Student: How does a nanobody grip a surface where greasy helical side chains lie beside strands carrying both positive and negative charges? The target is a DUF4864 domain-containing protein from Rhodobacterales.

Target sequence: MTRFLSFLVVIFLLALPARADDAARQVISDQLDAFQQDDFDTAFTHASPMIQGIFGSSERFGQMVRNGYPMVWRPAEVEFLGERDEGDALMQDVLIRGADGVYHELEYEMIQGPGGWKINGVRVKRTGEGLA

Starting nanobody, numbered sequentially like the target: QVQLQESGGGLVQAGGSLRLSCAASGRTSSIPYAGWFRQAPGKEREFVAAVNLNGDSTYYADSVKGRFTISRDNAKNTVFLQMNSLKPEDTAVYYCAGEEGPNWWLSPRGFDYWGKGTQVTVSS

This is the structural model for those sequences.
């Protein structure tokens, strides 16, 4: 008998003491705030040079987010979960409740360059998994 | 287990063309996003191109737009990179990559499977 882990989503249990990763979490929050205001120019500045090159413009980047990831475009609730230091990147897990009330767990790849922390990738891990 | 195997690399004169292939084998029958990355000596691995499962969304690095075309044949579990108008700066090891889950940023860490690479050398 296999259970998906009975979880309580997770938010509170991984609230870690703040350190250098506070700056990385602030970058994620700033980008989500910019999406809330449809300020795709500002949101795009938080993306890494590689991501900026892939999408080419804030307009194309914004279209991808609005069309494919409405929970990132209009987050209703955002909670930072655990993170992992991978040496060349900080992987930050984030729980986002979309405007439709559905919870998503996302993994942000954060890199640090001369201009500070940048978002180098975001993947959706699961929707609703881990609920008890 | 999914394995990716690149082929089609080699030496070509500037202005010439090559076609890279990436065959997928193993457990999964489909890869939602597949892509190509390249790495020149002394440089970081960089994005070249990506394509979604249906082939209707393609992405290209600025340095290759208009010269390279990515495509896929899902019946053969194969992804292709047609490289035209090759330049000496295209010289690199080219890596095929594939992802198992949703990845909307196309970062290297979003790709779960990587080939061993194939050398492309463009002579002047």
């Amino acid at each position: 008998m296999t259970r998906f882990l009975s979880f309580l989503v997770v938010i509170f249990l991984l609230a870690l003491p703040a350190r250098a990763d506070d700056a990385a979490r602030q970058v994620i929050s700033d980008q989500l705030d910019a999406f809330q205001q449809d300020d795709f120019d500002t949101a795009f500045t938080h993306a890494s040079p590689m991501i900026q090159g892939i999408f080419g413009s804030s307009e194309r980047f914004g279209q991808m987010v609005r069309n494919g990831y409405p929970m990132v475009w209009r987050p209703a609730e955002v909670e930072f979960l655990g993170e992992r230091d991978e040496g060349d990147a900080l992987m930050q897990d984030v729980l986002i409740r979309g405007a439709d009330g559905v919870y998503h767990e996302l993994e942000y790849e954060m890199i640090q360059g001369p201009g500070g922390w940048k978002i180098n990738g975001v993947r959706v891990k699961r929707t609703g998994e881990g609920l008890a | 287990q999914v394995q990716l195997q690149e082929s089609g690399g080699g030496l070509v004169q500037a202005g010439g063309s090559l076609r890279l292939s990436c065959a997928a084998s193993g457990r999964t029958s489909s890869i939602p996003y597949a892509g190509w990355f390249r790495q020149a000596p002394g440089k970081e691995r960089e994005f070249v191109a990506a394509v979604n499962l249906n082939g209707d969304s393609t992405y290209y690095a600025d340095s290759v737009k208009g010269r390279f075309t990515i495509s896929r044949d899902n019946a053969k579990n194969t992804v292709f990179l047609q490289m035209n108008s090759l330049k000496p700066e295209d010289t690199a090891v080219y890596y095929c990559a594939g992802e198992e889950g949703p990845n909307w940023w196309l970062s290297p860490r979003g790709f779960d499977y990587w080939g061993k690479g194939t050398q492309v050398t463009v002579s002047s």

Tutor: Burying nonpolar surface generally helps, provided buried charges and backbone groups find partners. Every structure and verdict here comes from a prediction, not an experiment. The starting design has no reliable docking position, and each step is compared with the best design so far.

Student: What does W105→D do in the binder's CDR3 loop?

Tutor: Computed binding goes down. Neither version docks convincingly, so contacts cannot say why, though a large aromatic ring gives way to a small charge that is costly to bury.

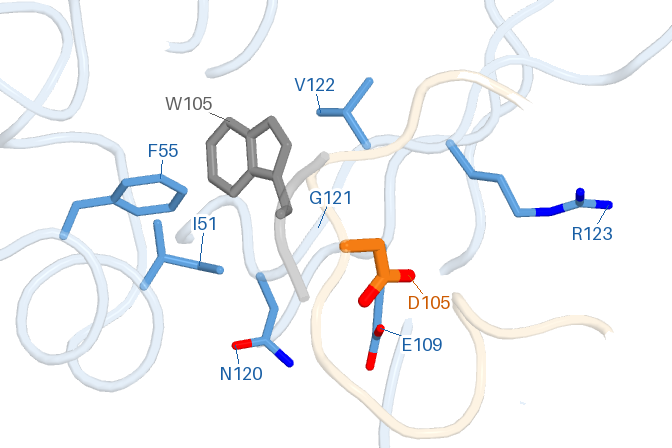
W105→D near target I51, F55 and V122, with the old side chain gray, the new one orange and target residues blue. Throughout, dashed lines are the polar contacts of just the one model drawn; the text goes by what most predictions agree on, which may be fewer bonds.

Student: And Y59→H, in CDR2?

Tutor: The calculation disfavors it. Histidine is smaller and more polar than tyrosine, but with both placements uncertain, the cause stays open.

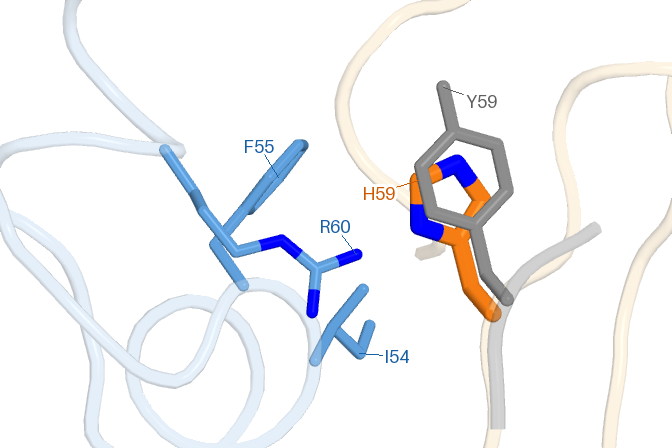
Y59→H near target I54, F55 and R60.

Student: What about L106→D in CDR3?

Tutor: That is predicted to be harmful. Again there is no trustworthy pose; I can only infer that this position prefers a nonpolar side chain.

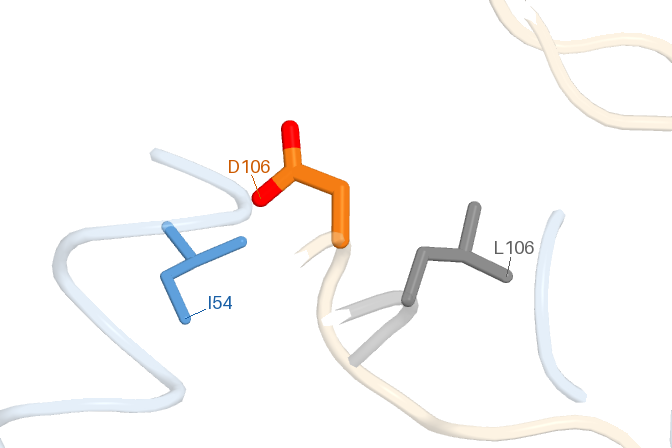
L106→D near target I54, with the old binder overlaid on the new pose.

Student: L106→A/S107→P?

Tutor: The pair is less likely to bind, by the model. Alanine removes bulk and proline restricts the backbone, but docking remains unresolved and neither replacement can be blamed individually.

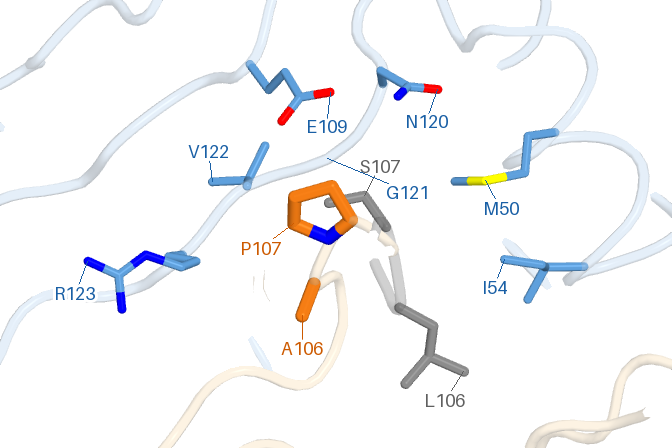
L106→A/S107→P near target M50, I54 and E109.

Student: How does D112→E fare, late in CDR3?

Tutor: Computed binding hardly moves, so aspartate stays. Glutamate carries the same charge farther out, yet makes no consistent contact with the target.

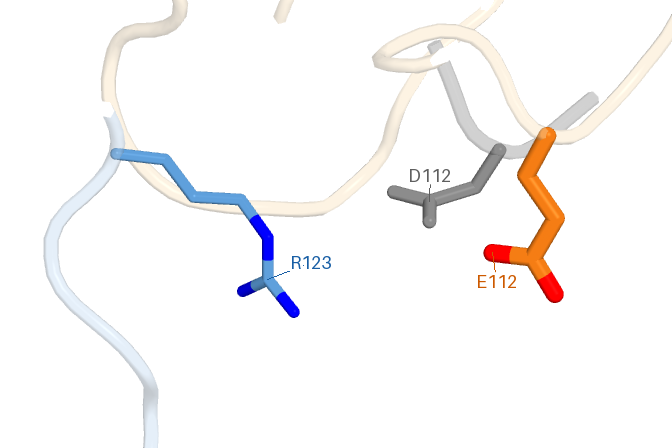
D112→E near target R123.

Student: T58→L, in CDR2?

Tutor: It is predicted to be harmless, without being a gain, and is not kept. The design now shows a hydrogen bond from L58's backbone to target R60, which does not require a leucine side chain.

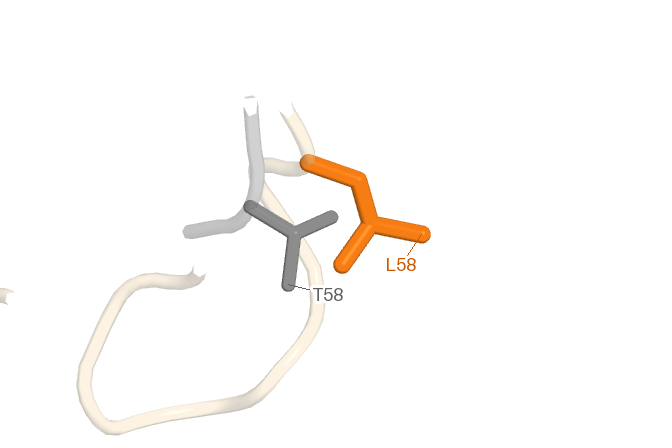
T58→L, with no target residue close enough to draw.

Student: And D112→Y?

Tutor: The calculation is indifferent. Like glutamate, tyrosine finds no lasting partner on the target, so the starting design remains the reference.

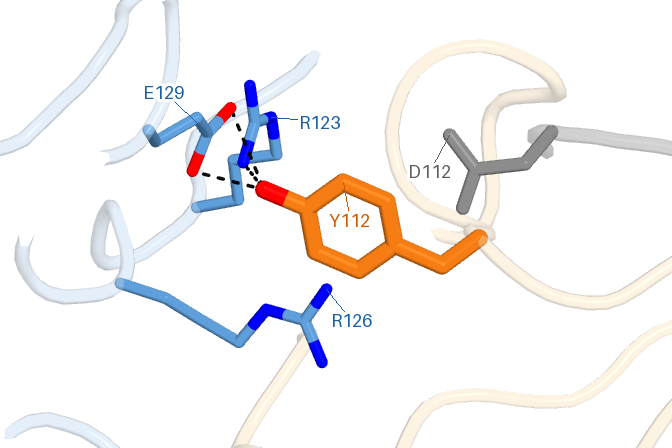
D112→Y near target R123, R126 and E129.

Student: What does P108→M do in CDR3?

Tutor: It leaves predicted binding about level and is set aside. Swapping a rigid ring for a flexible nonpolar chain leaves the placement just as uncertain.

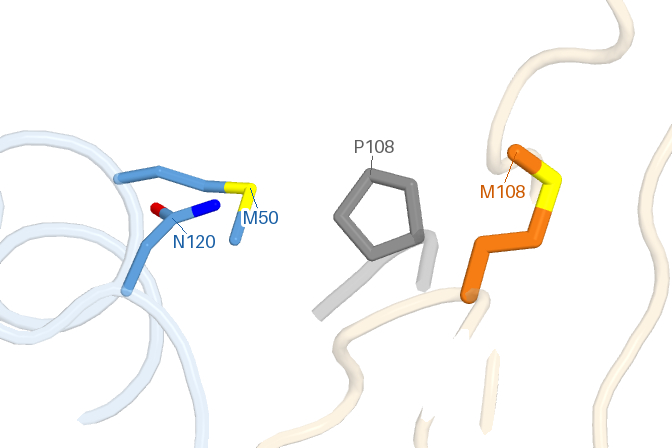
P108→M near target M50 and N120.

Student: Y59→S/S107→T?

Tutor: Together they lower computed binding. One removes an aromatic ring and the other adds a methyl group, but without a dependable pose or separate tests, their effects cannot be untangled.

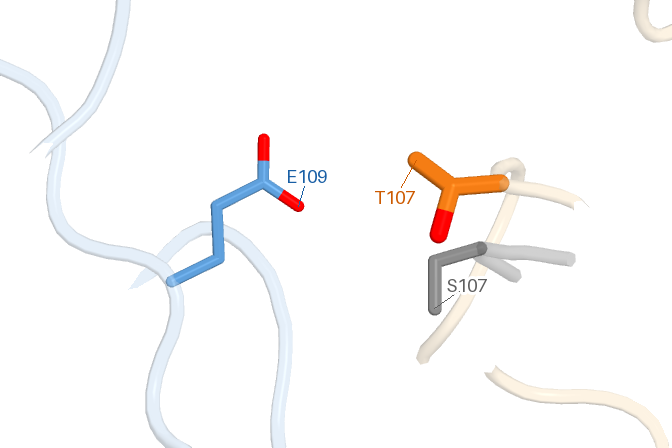
S107→T near target E109, with the old binder overlaid on the new pose.

Student: And S107→W alone?

Tutor: The model makes it less likely to bind. Tryptophan might crowd a spot suited to serine, although neither version docks clearly enough to show that.

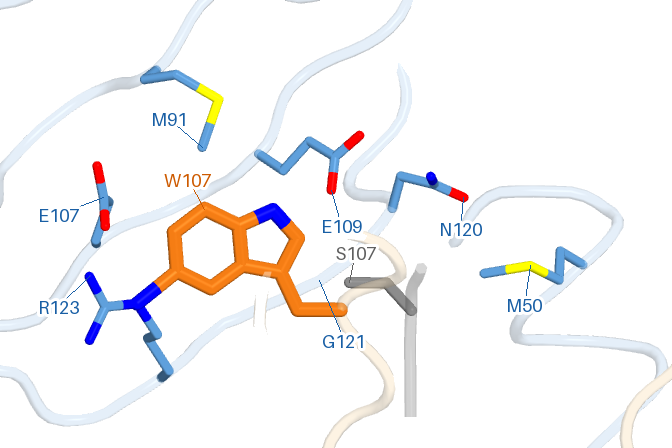
S107→W near target M50, E109 and N120.

Student: What about G101→Y in CDR3?

Tutor: Computed binding goes up, making this the best design so far. The glycine version has no settled pose, whereas Y101 lies against target R123 and K125. An aromatic ring suits their long, positively tipped side chains, and replacing glycine may also steady the loop.

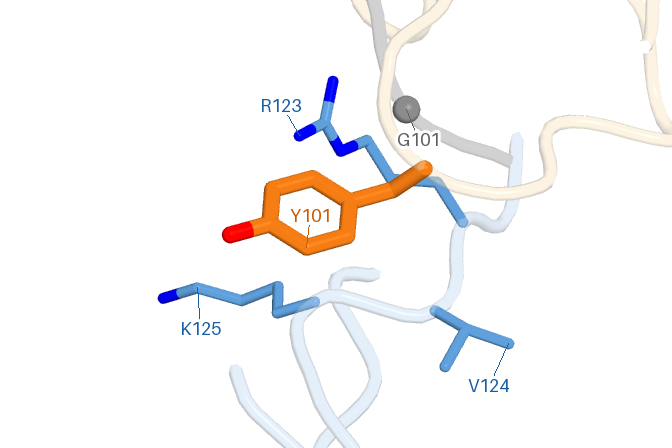
G101→Y near target R123, V124 and K125.

Student: With Y101 carried forward, what does N103→S do?

Tutor: It is disfavored by the calculation. N103 grazes target Y69, V122 and R123; the shorter serine no longer reaches R123. Binder W104 picks up target I119 but loses its backbone hydrogen bond to Y69, which may account for the decline in this setting.

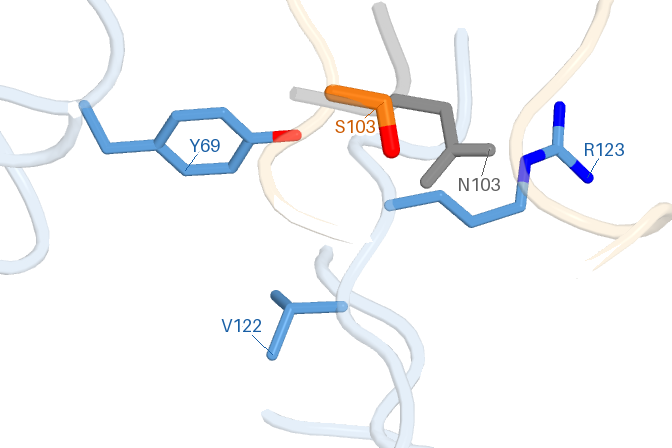
N103→S near target Y69, V122 and R123.

Student: And next door, P102→K?

Tutor: Predicted binding is essentially unchanged, so proline stays. Both residues hydrogen-bond backbone to backbone with target V124. Proline's backbone bond to target Y69 disappears, as does binder Y59's contact with target I54, at no evident net cost.

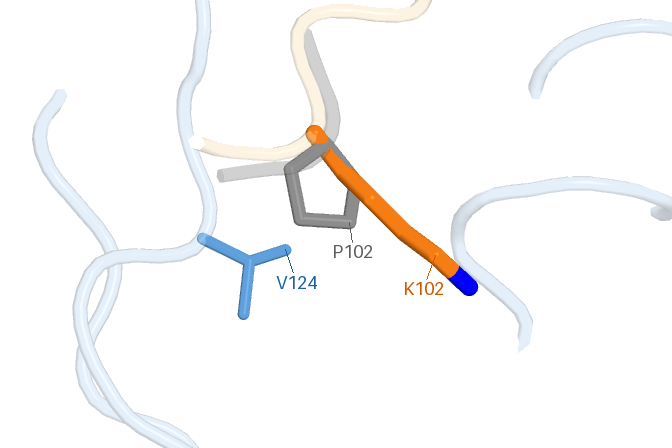
P102→K near target V124.

Student: G110→D, also in CDR3?

Tutor: Computed binding falls sharply. G110's backbone hydrogen-bonds to target R123, and with aspartate the whole pose becomes unreliable. An acid near arginine sounds attractive, but the loop probably needs glycine's small size or backbone freedom.

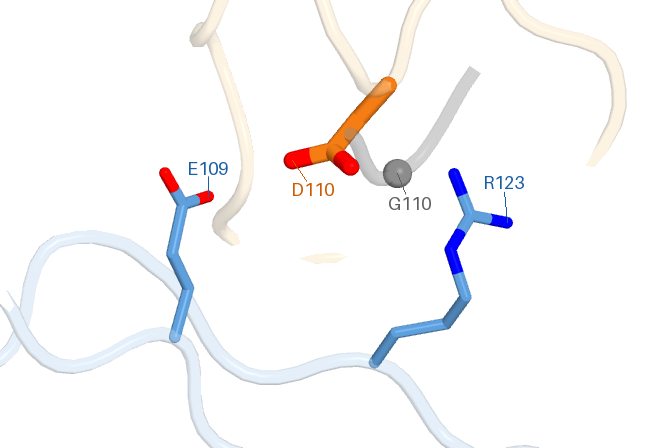
G110→D near target E109 and R123.

Student: What about P102→V?

Tutor: That one is predicted to be harmful. Proline's backbone bonds to target Y69 and V124 give way to uncertain docking. Since lysine is tolerated, losing proline is not a sufficient explanation; valine's branching beside the backbone may fit poorly.

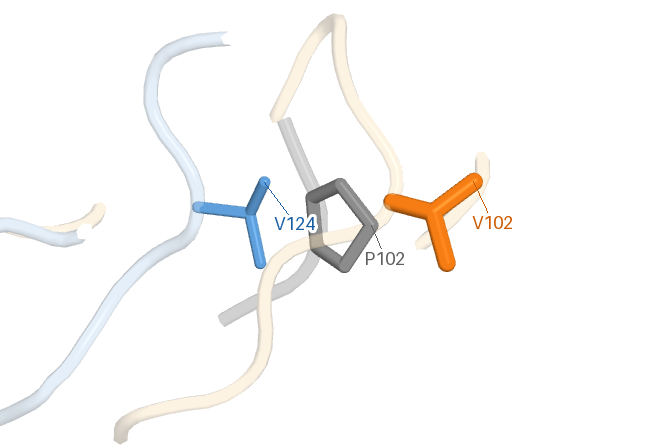
P102→V near target V124.

Student: W105→Y?

Tutor: The design becomes less likely to bind, by the model. W105 nestles among nonpolar target residues including I51, F61, M64, Y69 and V122, while the tyrosine version has no credible placement. With aspartate also disfavored, this suggests that tryptophan's broad double ring matters.

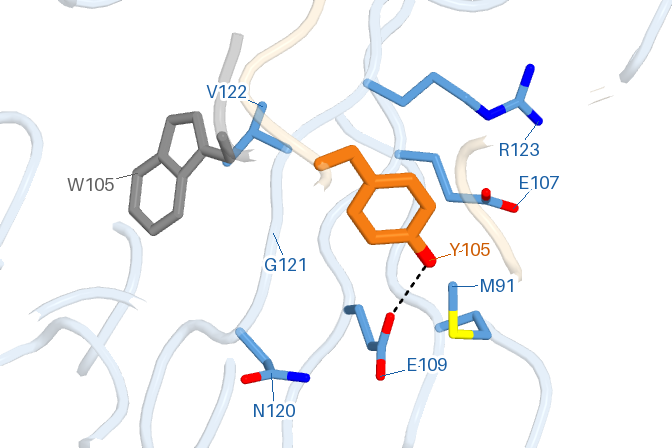
W105→Y near target M91, G121, V122 and R123.

Student: How does L106→F fare?

Tutor: Computed binding rises steeply, and this becomes the best design so far. Leucine touches only target I54; phenylalanine spreads across M50, I51, I54 and F55. Covering that greasy helical patch plausibly drives the gain and fits aspartate's poor showing here.

Other contacts shift too. Binder framework residues D62 and K65 reach target G53 and I54, respectively, while binder Y59 leaves target R60 and binder R109 stops resting against target E109.

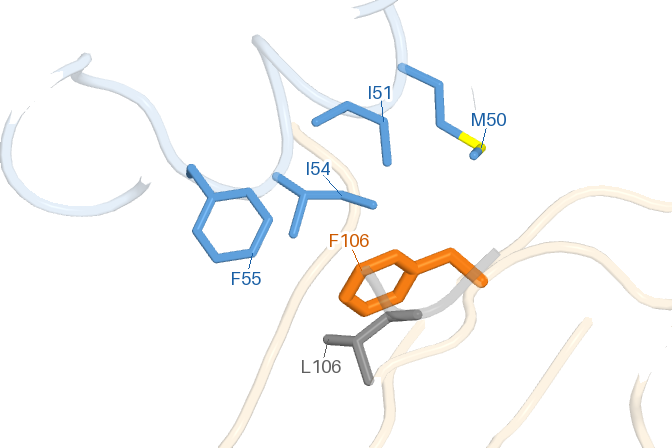
L106→F near target M50, I51, I54 and F55.

Student: With Y101 and F106 in place, what does P102→K/N103→S do?

Tutor: The calculation strongly favors it, and both replacements are kept. In this background P102 has no persistent contact, whereas K102 lies against target G68 and Y69, hydrogen-bonds to G68's backbone and pairs its own backbone with V124. S103 gives up asparagine's bond to the V124 backbone, keeps touching R123 and makes a backbone bond to Y69.

Binder Y101 regains target R123 and K125, W104 reaches target I51, and binder E44 no longer sits near the like-charged target D88. Earlier, lysine alone is neutral and serine alone disfavored, so the gain may depend on their pairing, on F106, or on both.

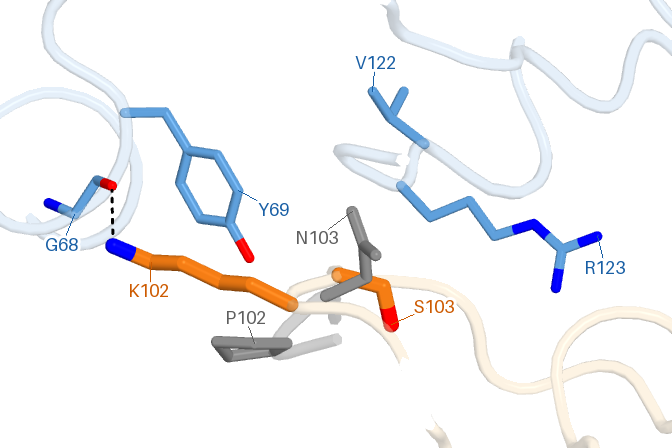
P102→K/N103→S near target G68, Y69, V122 and R123, with the old binder overlaid on the new pose.

Student: Which design comes out best overall?

Tutor: The one with G101→Y/P102→K/N103→S/L106→F. It has a confidently modelled interface and is predicted to bind far better than the start.

Final sequence: QVQLQESGGGLVQAGGSLRLSCAASGRTSSIPYAGWFRQAPGKEREFVAAVNLNGDSTYYADSVKGRFTISRDNAKNTVFLQMNSLKPEDTAVYYCAGEEYKSWWFSPRGFDYWGKGTQVTVSS

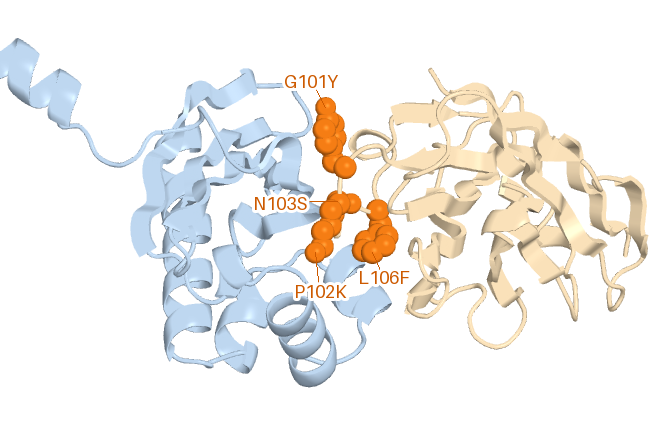
The final complex, with the target pale blue, the binder pale orange and side chains that differ from the start as orange spheres.

Student: So what does this target want from a binder?

Tutor: The predictions favor large aromatics on its nonpolar surfaces. Binder F106 covers target M50, I51, I54 and F55, with F47 and Y59 also meeting I54. W104 now fills the hollow around target F61, M64 and Y69 that W105 occupies earlier, while W105 lies across the strands at M91, Y108 and G121. Y101 supplies a ring against target R123 and K125.

They also favor polar partners around those rings. The backbones of binder K102 and W104 pair with target V124 and V122, with a long lysine at 102 reaching G68 and a small serine beside it at 103. Binder S107 hydrogen-bonds to target E109, binder R109 forms salt bridges with target D88 and E109, and binder D112 forms one with target R123, although replacing D112 makes little difference in the starting design.

In the backgrounds tested, the predictions argue against aspartate at binder positions 105, 106 and especially 110, tyrosine at 105, valine at 102, tryptophan at 107 and histidine at 59. They favor serine at 103 only in the design that also carries K102 and F106.